Sequence changes in a minibinder against a RelE/StbE family toxin

The target was a bacterial mRNA interferase toxin of the RelE/StbE family, from a type II toxin-antitoxin system; the sequence may represent one domain of the protein.

Target sequence: MKLKINPQVYDDLVDIKASIAEDSPEQAVKVVAKILSDMERLVDFPESGNKLSNKIRFEVKYRYIITYSYASVYYVEDDSVIVTTVLHLARDFSAIKFED

Starting binder sequence: QPSEPSLEEAVRLRRAYRRLPRARPRRAVRSPDGVIGVVLPDGVFMLIDRDSNDAVAYPVEEVERALAQ

All structures and binding effects described here were predicted by a model, and experimental measurements might give different answers.

The first mutant, L13Q/R26Y, was predicted to weaken binding relative to the starting binder, which served as the baseline. Binder L13, in the first helix, had rested against target F98, while R26, in a loop, had only grazed target Q8. The mutant could not be placed reliably on the target. A polar glutamine may have been a poor partner for the F98 ring, but the two changes were not tested separately.

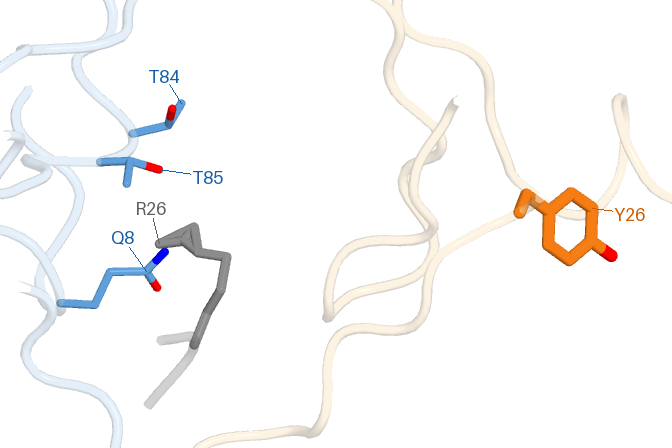
R26Y near target Q8, T84 and T85, with the mutant laid onto the earlier design's pose; close-ups show the old side chain in gray, the new one in orange and target residues in blue. Throughout, dashed lines are the polar contacts of just the one model drawn; the text goes by what most predictions agree on, which may be fewer bonds.

L40F/V44Y was expected to be a much weaker binder than the baseline. In the binder's second strand, L40 had lain against target Y62 and V73, and V44 in the third strand had also touched Y62. No dependable binding mode emerged. Two aromatic rings in place of smaller aliphatic groups may have crowded the space around Y62.

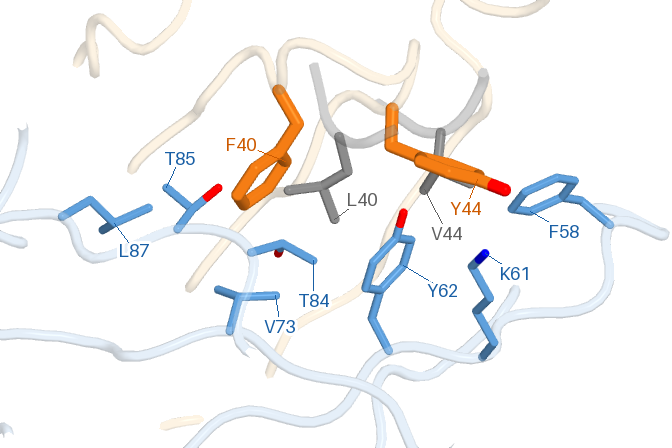
L40F and V44Y with target F58, K61, Y62, V73, T84, T85 and L87.

The mutant P5A/S6T/V35I/S52R underperformed in silico. Binder V35 lay in the second strand and the other three residues in loops, and none had made a persistent contact with the target. The mutant's placement was uncertain, and the original contacts offered no explanation for the loss.

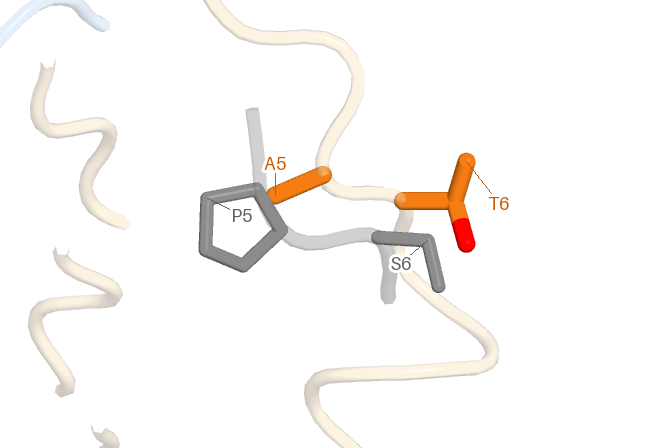
P5A and S6T, with no target residue close enough to be drawn.

R24Y/R26T/P41W/I48V was inferior to the baseline by the score. The two binder arginines had made little or no contact. Loop residue P41, however, had touched target T84 and formed a backbone hydrogen bond to Y62, and I48 in the third strand had sat against target Y64 and L89. The modelled complex was unreliable. Tryptophan may have distorted the loop, or valine may have covered less of the hydrophobic surface.

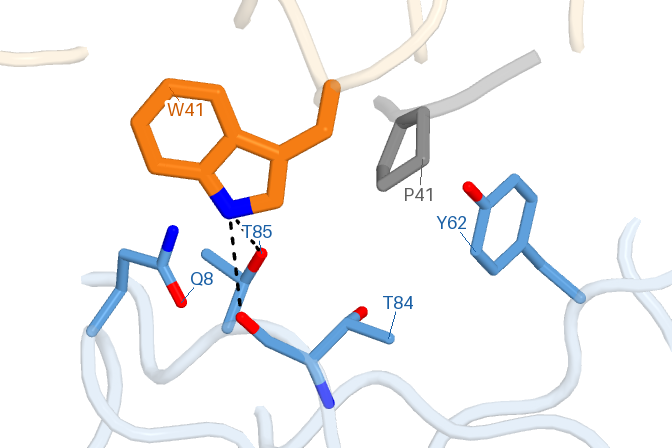
P41W with target Q8, Y62, T84 and T85.

E4D/A55P was expected to reduce affinity. Binder E4, in the N-terminal loop, had formed a hydrogen bond to target S53 and a salt bridge with K55. In the binder's fourth strand, A55 had paired backbone to backbone with target S53 and touched Y64. The mutant had no well-defined position on the target. Proline lacks an amide hydrogen and fits poorly in strands, so it may have disrupted the pairing, although the shorter reach of aspartate could also have mattered.

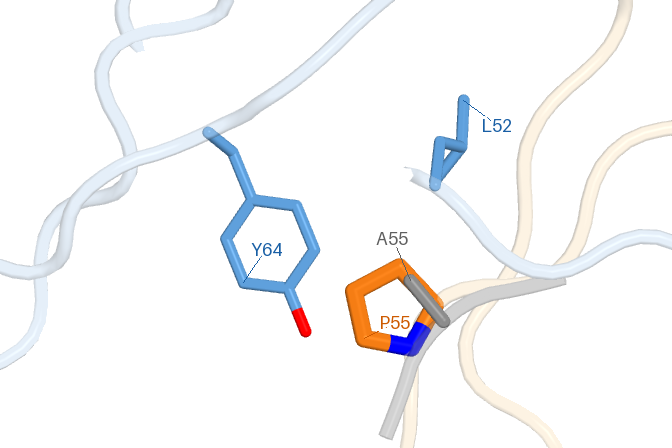
A55P with target L52 and Y64.

Weaker binding was predicted for E4S/A28M/V38L/I48E. Serine removed the charge with which binder E4 had engaged target K55, and glutamate put a charge where I48 had met target Y64 and L89. Binder A28, in a loop, had made a backbone hydrogen bond to target S94, and V38 in the second strand had touched target L87. With no trustworthy model of the complex, the loss could not be assigned to any one change.

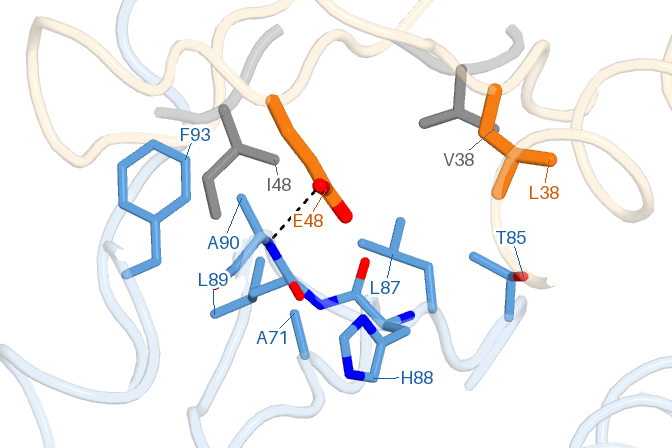
I48E and V38L with target A71, T85, L87, H88, L89, A90 and F93.

The single change P59V was predicted to weaken binding greatly. Binder P59, in the fourth strand, had rested against the ring of target F58, and the mutant could not be docked with confidence. Because valine is also small and nonpolar, the result suggested that hydrophobicity was not enough, and that proline's ring shape or its restraint on the backbone was important.

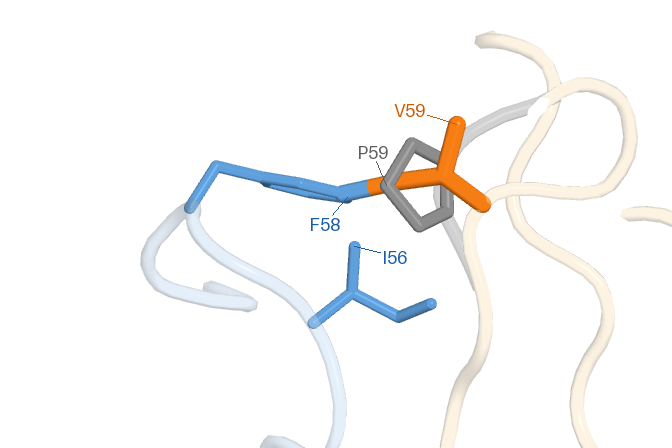
P59V with target I56 and F58.

N53H outperformed the baseline in silico and replaced it. Like the asparagine before it, the histidine in the binder's fourth strand made a backbone hydrogen bond to target Y64 and lay against I66. Elsewhere, binder Y58 lost contact with target I56. The imidazole ring may have offered I66 a broader surface, but the unchanged partners did not themselves explain the gain.

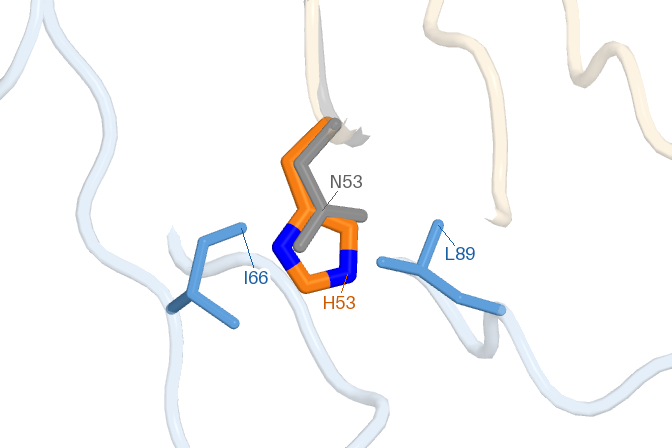
N53H with target I66 and L89.

E9D/R30A/I36V/E62A was expected to enhance affinity, and all four changes were carried forward. In the binder's first helix, D9 formed a salt bridge with target K55, whereas E9 had made no lasting contact. Binder E4 gave up its hold on that lysine, and Q1 gained contacts with target K55 and I56 and a hydrogen bond to the N54 backbone. In the binder's strands, V36 kept the contact with target L89, and position 30 exchanged a marginal contact with target F98 for one with F93. A62, in the second helix, only brushed target I56, which E62 had contacted more fully. The rearrangement around K55 was a plausible source of the gain, though no change was isolated.

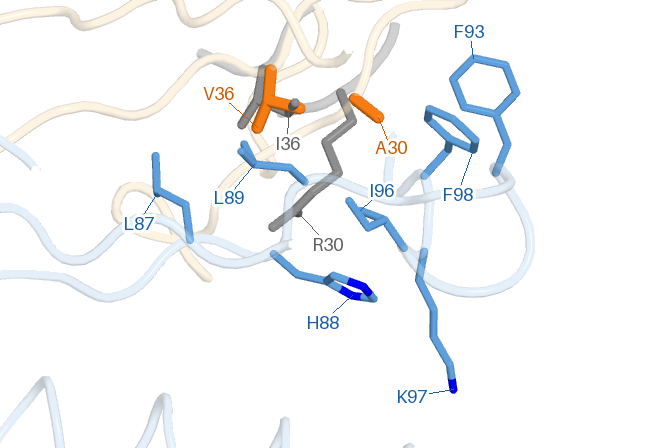
R30A and I36V with target L87, H88, L89, F93, I96, K97 and F98.

I48E, now made alone, was expected to be a far weaker binder than the new baseline. The binder's isoleucine had been seated against target Y64 and L89, and with glutamate there was no reliable binding mode. The likely cause was the cost of burying a carboxylate against aromatic and aliphatic side chains, which may also have affected the earlier mutant containing this change.

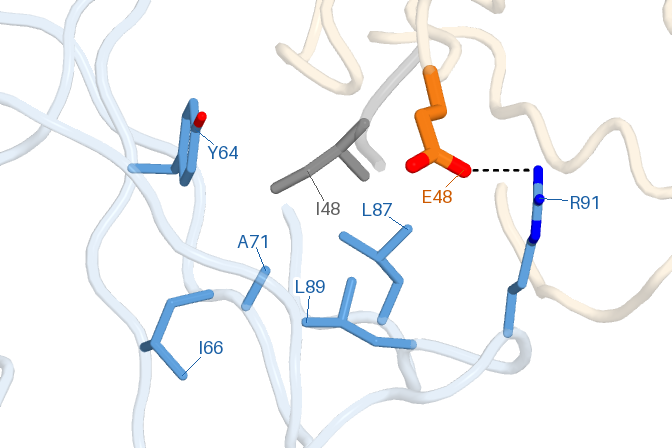
I48E with target Y64, I66, A71, L87, L89 and R91.

D9G underperformed the baseline in silico. Glycine made no stable contact, so the salt bridge from binder position 9 to target K55 disappeared, and binder Q1 also let go of target N54, K55 and I56. Binder E4 paired with K55 again, and R12 and L13 gained contacts with target F98, apparently without making up the difference. Glycine may also have destabilized the first helix.

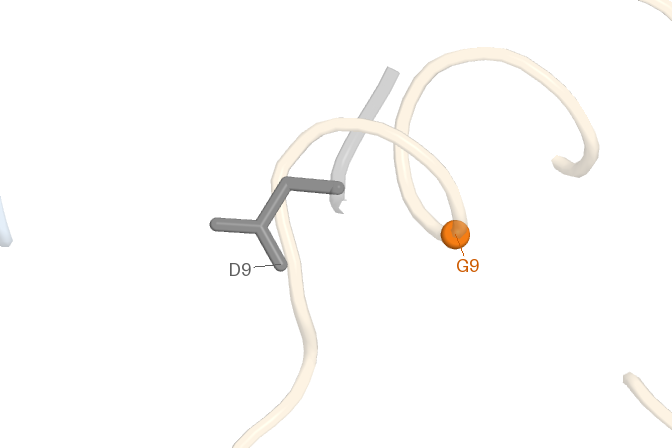
D9G, with the old binder laid onto the new pose and no target residue close enough to be drawn.

Reduced affinity was expected for Q1D. The binder's N-terminal glutamine had lain along target K55, I56 and R57, with hydrogen bonds to N54 and R57. Aspartate made no persistent contact despite the basic residues there. Binder P2 also lost its backbone pairing with target R57, and V44 lost target F58, while R26 and R50 gained contacts with target Q8 and R91, respectively. The longer, neutral glutamine seemed better suited to holding the terminus against this loop.

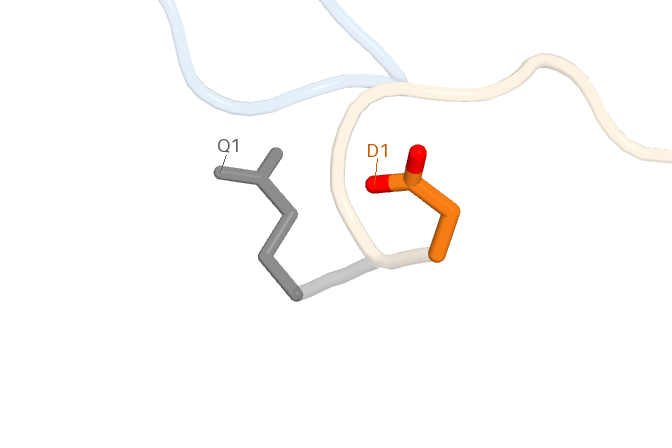
Q1D, with the old binder laid onto the new pose and no target residue close enough to be drawn.

By the score, V44Y/A55W was far inferior to the baseline. Binder V44 had touched target F58 and Y62, and A55 had sat against target Y64 while its backbone bonded to S53 and Y64. The mutant's position could not be resolved with confidence. Large rings at these closely fitted sites may have held the backbones apart. V44Y had again accompanied a large loss, but again alongside another change.

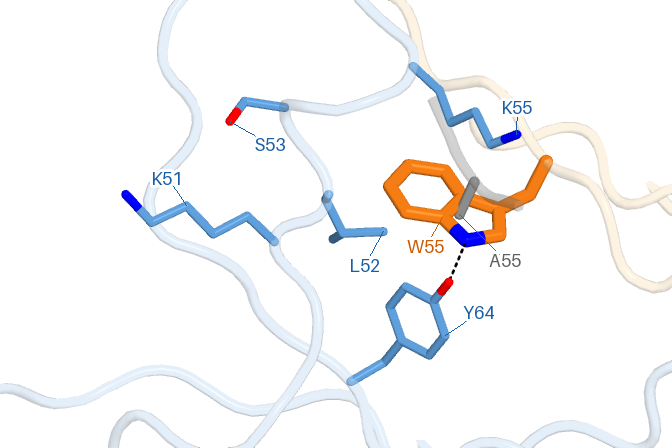
A55W with target K51, L52, S53, K55 and Y64.

D42K/A57K was predicted to weaken binding severely. Binder loop residue D42 had formed a salt bridge with target K61 and a hydrogen bond to Y62. A57, in the fourth strand, had nestled against target L52 and V60 and paired with the S53 backbone. No credible complex was obtained. One lysine would have faced a like charge and the other a tight nonpolar site, so either could have been responsible.

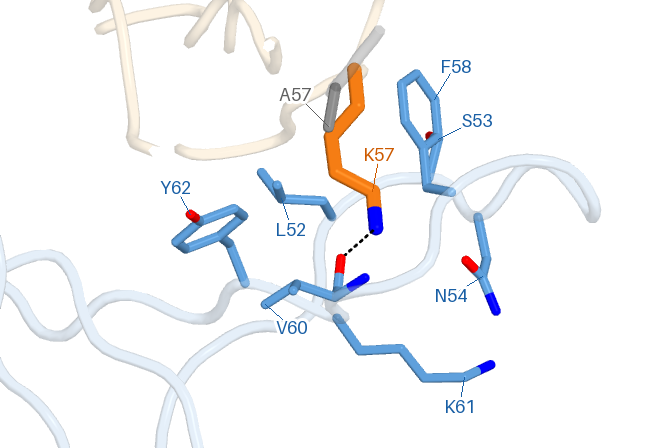
A57K with target L52, S53, N54, F58, V60, K61 and Y62.

R14Y/D33S was expected to be a much stronger binder, and it became the baseline. Neither binder position 14, in the first helix, nor position 33, in a loop, made a sustained contact before or after the change. The binder nevertheless shifted on the target: R26 gained a salt bridge with target D12, E4 regained its salt bridge with target K55, and Q1 released target N54, K55 and I56. The effect was presumably indirect, perhaps through the binder's own conformation, and could not be credited to either change alone.

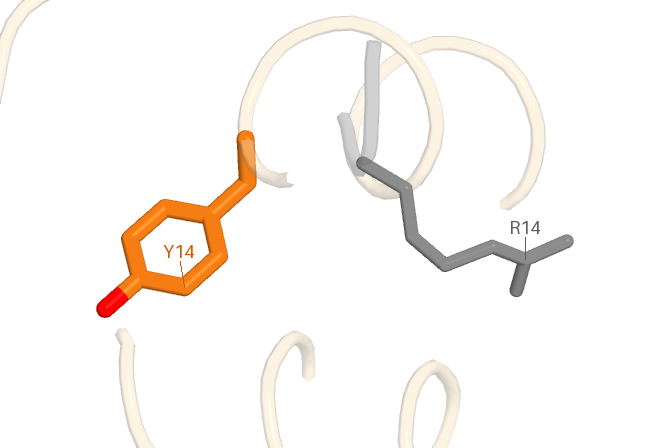
R14Y, with the old binder laid onto the new pose and no target residue close enough to be drawn.

M46L/P59Y fell far below that baseline in silico. In the binder's third strand, M46 had reached target L52, Y64 and V73, whereas leucine reached only L52. Y59 kept the proline's contacts with target I56 and F58 and added a hydrogen bond to the F58 backbone. Binder V36 and L40 lost target L87 and T85, respectively, and R26 lost a hydrogen bond to target R91 while gaining contact with Q8. The shorter, branched leucine probably filled its site less well, but the earlier P59V result suggested that removing proline was also costly.

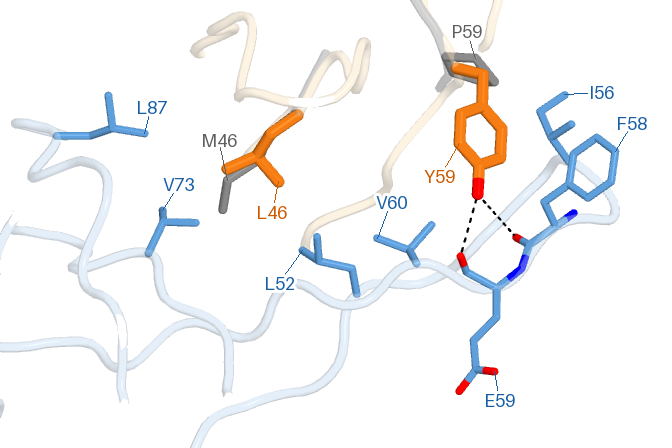
M46L and P59Y with target L52, I56, F58, E59, V60, V73 and L87.

V38T left predicted binding essentially unchanged and was not retained. Threonine in the binder's second strand touched target L87 just as valine had. The two side chains have similar branched shapes, and the site appeared to tolerate a hydroxyl group without benefiting from it.

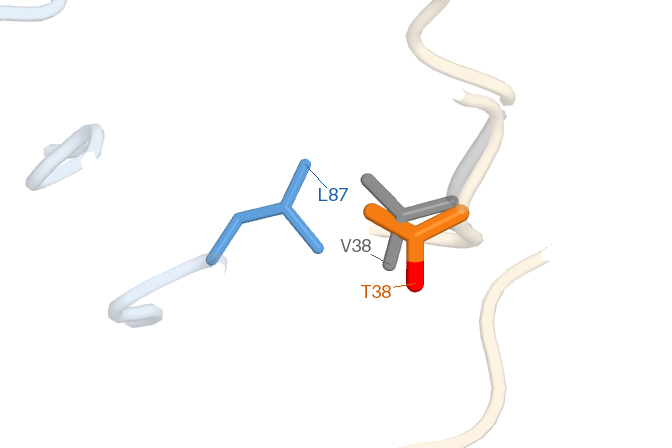
V38T with target L87.

D42L/A55M was expected to reduce affinity sharply. Binder L42 met target V60 and Y75 but could not form the salt bridge with K61. M55 kept the backbone pairing with target S53 and the contact with Y64, and reached L52, but lost the backbone hydrogen bond to Y64. Binder M46 and I48 also lost target Y64, and V36 lost L87, although H53 gained target L89. Methionine may have wedged its neighbours away from Y64, adding to the cost of the missing salt bridge.

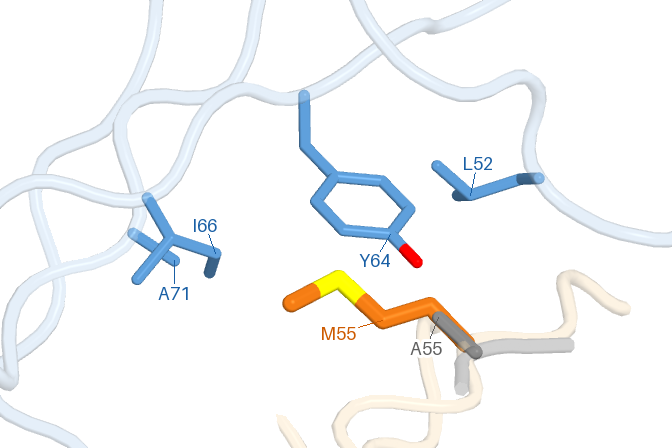
A55M with target L52, Y64, I66 and A71.

For R24N/I48Y, the prediction was much weaker binding. In this baseline, binder R24 had formed salt bridges with D11 and D15 on a target helix, and asparagine made no lasting contact. Binder Y48 still met target Y64 and L89. Binder R26 gained a salt bridge with target D15 but lost its contacts with T84, T85 and R91. Loss of the arginine's charge pairing was a likely cause, although the bulk of tyrosine could have contributed.

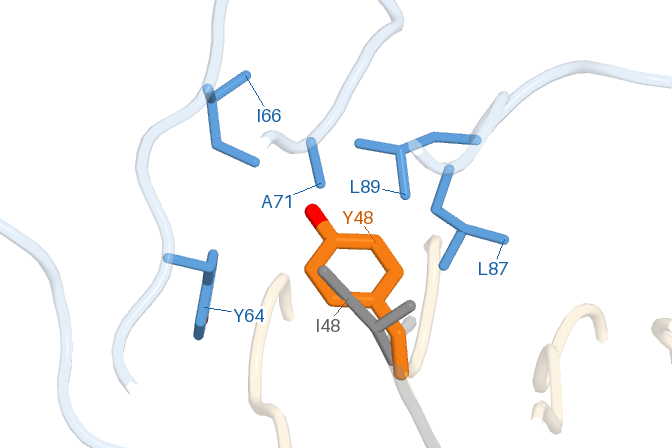
I48Y with target Y64, I66, A71, L87 and L89.

The best design overall was the R14Y/D33S mutant, which carried E9D/R14Y/R30A/D33S/I36V/N53H/E62A relative to the start. It was expected to be a much stronger binder than the starting sequence, and its interface was modelled with confidence.

Final binder sequence: QPSEPSLEDAVRLYRAYRRLPRARPRRAVASPSGVVGVVLPDGVFMLIDRDSHDAVAYPVEAVERALAQ

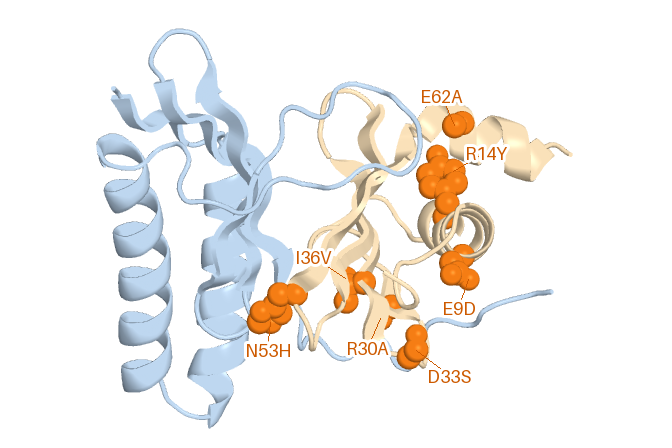
The whole final complex, with the target in pale blue, the binder in pale orange and side chains that differ from the start as orange spheres.

Taken together, the predictions favored a closely fitted nonpolar core with charge pairs around it. Binder A55 and A57 paired with the backbone of target S53 and appeared to need small side chains. Binder L40, V44, M46 and I48 covered target L52, F58, Y62, Y64, V73 and L89, where medium-sized nonpolar side chains were favored. Proline was preferred at binder position 59, against target F58, and histidine over asparagine at position 53, against target I66. Valine or threonine served at binder position 38 beside target L87, and small or aliphatic residues, including L13, A16, V29, A30, P32 and V36, covered target F93, I96 and F98.

At the edges, the predictions favored arginines at binder positions 24 and 26 facing target D11, D12 and D15, aspartate at position 42 facing target K61, and an acidic residue within reach of target K55, supplied in the final design by E4. Binder Y14 and S33 were favored as a pair despite lying outside the interface. The clearest changes to avoid, each tested alone, were glutamate at binder position 48, valine at 59, glycine at 9 and aspartate at 1. With less certainty, because they came in combination, the predictions also disfavored aromatic rings at binder positions 40, 44 and 48, leucine at 46, bulky residues or proline at 55, lysine at 57, and loss of the charges at 24 and 42.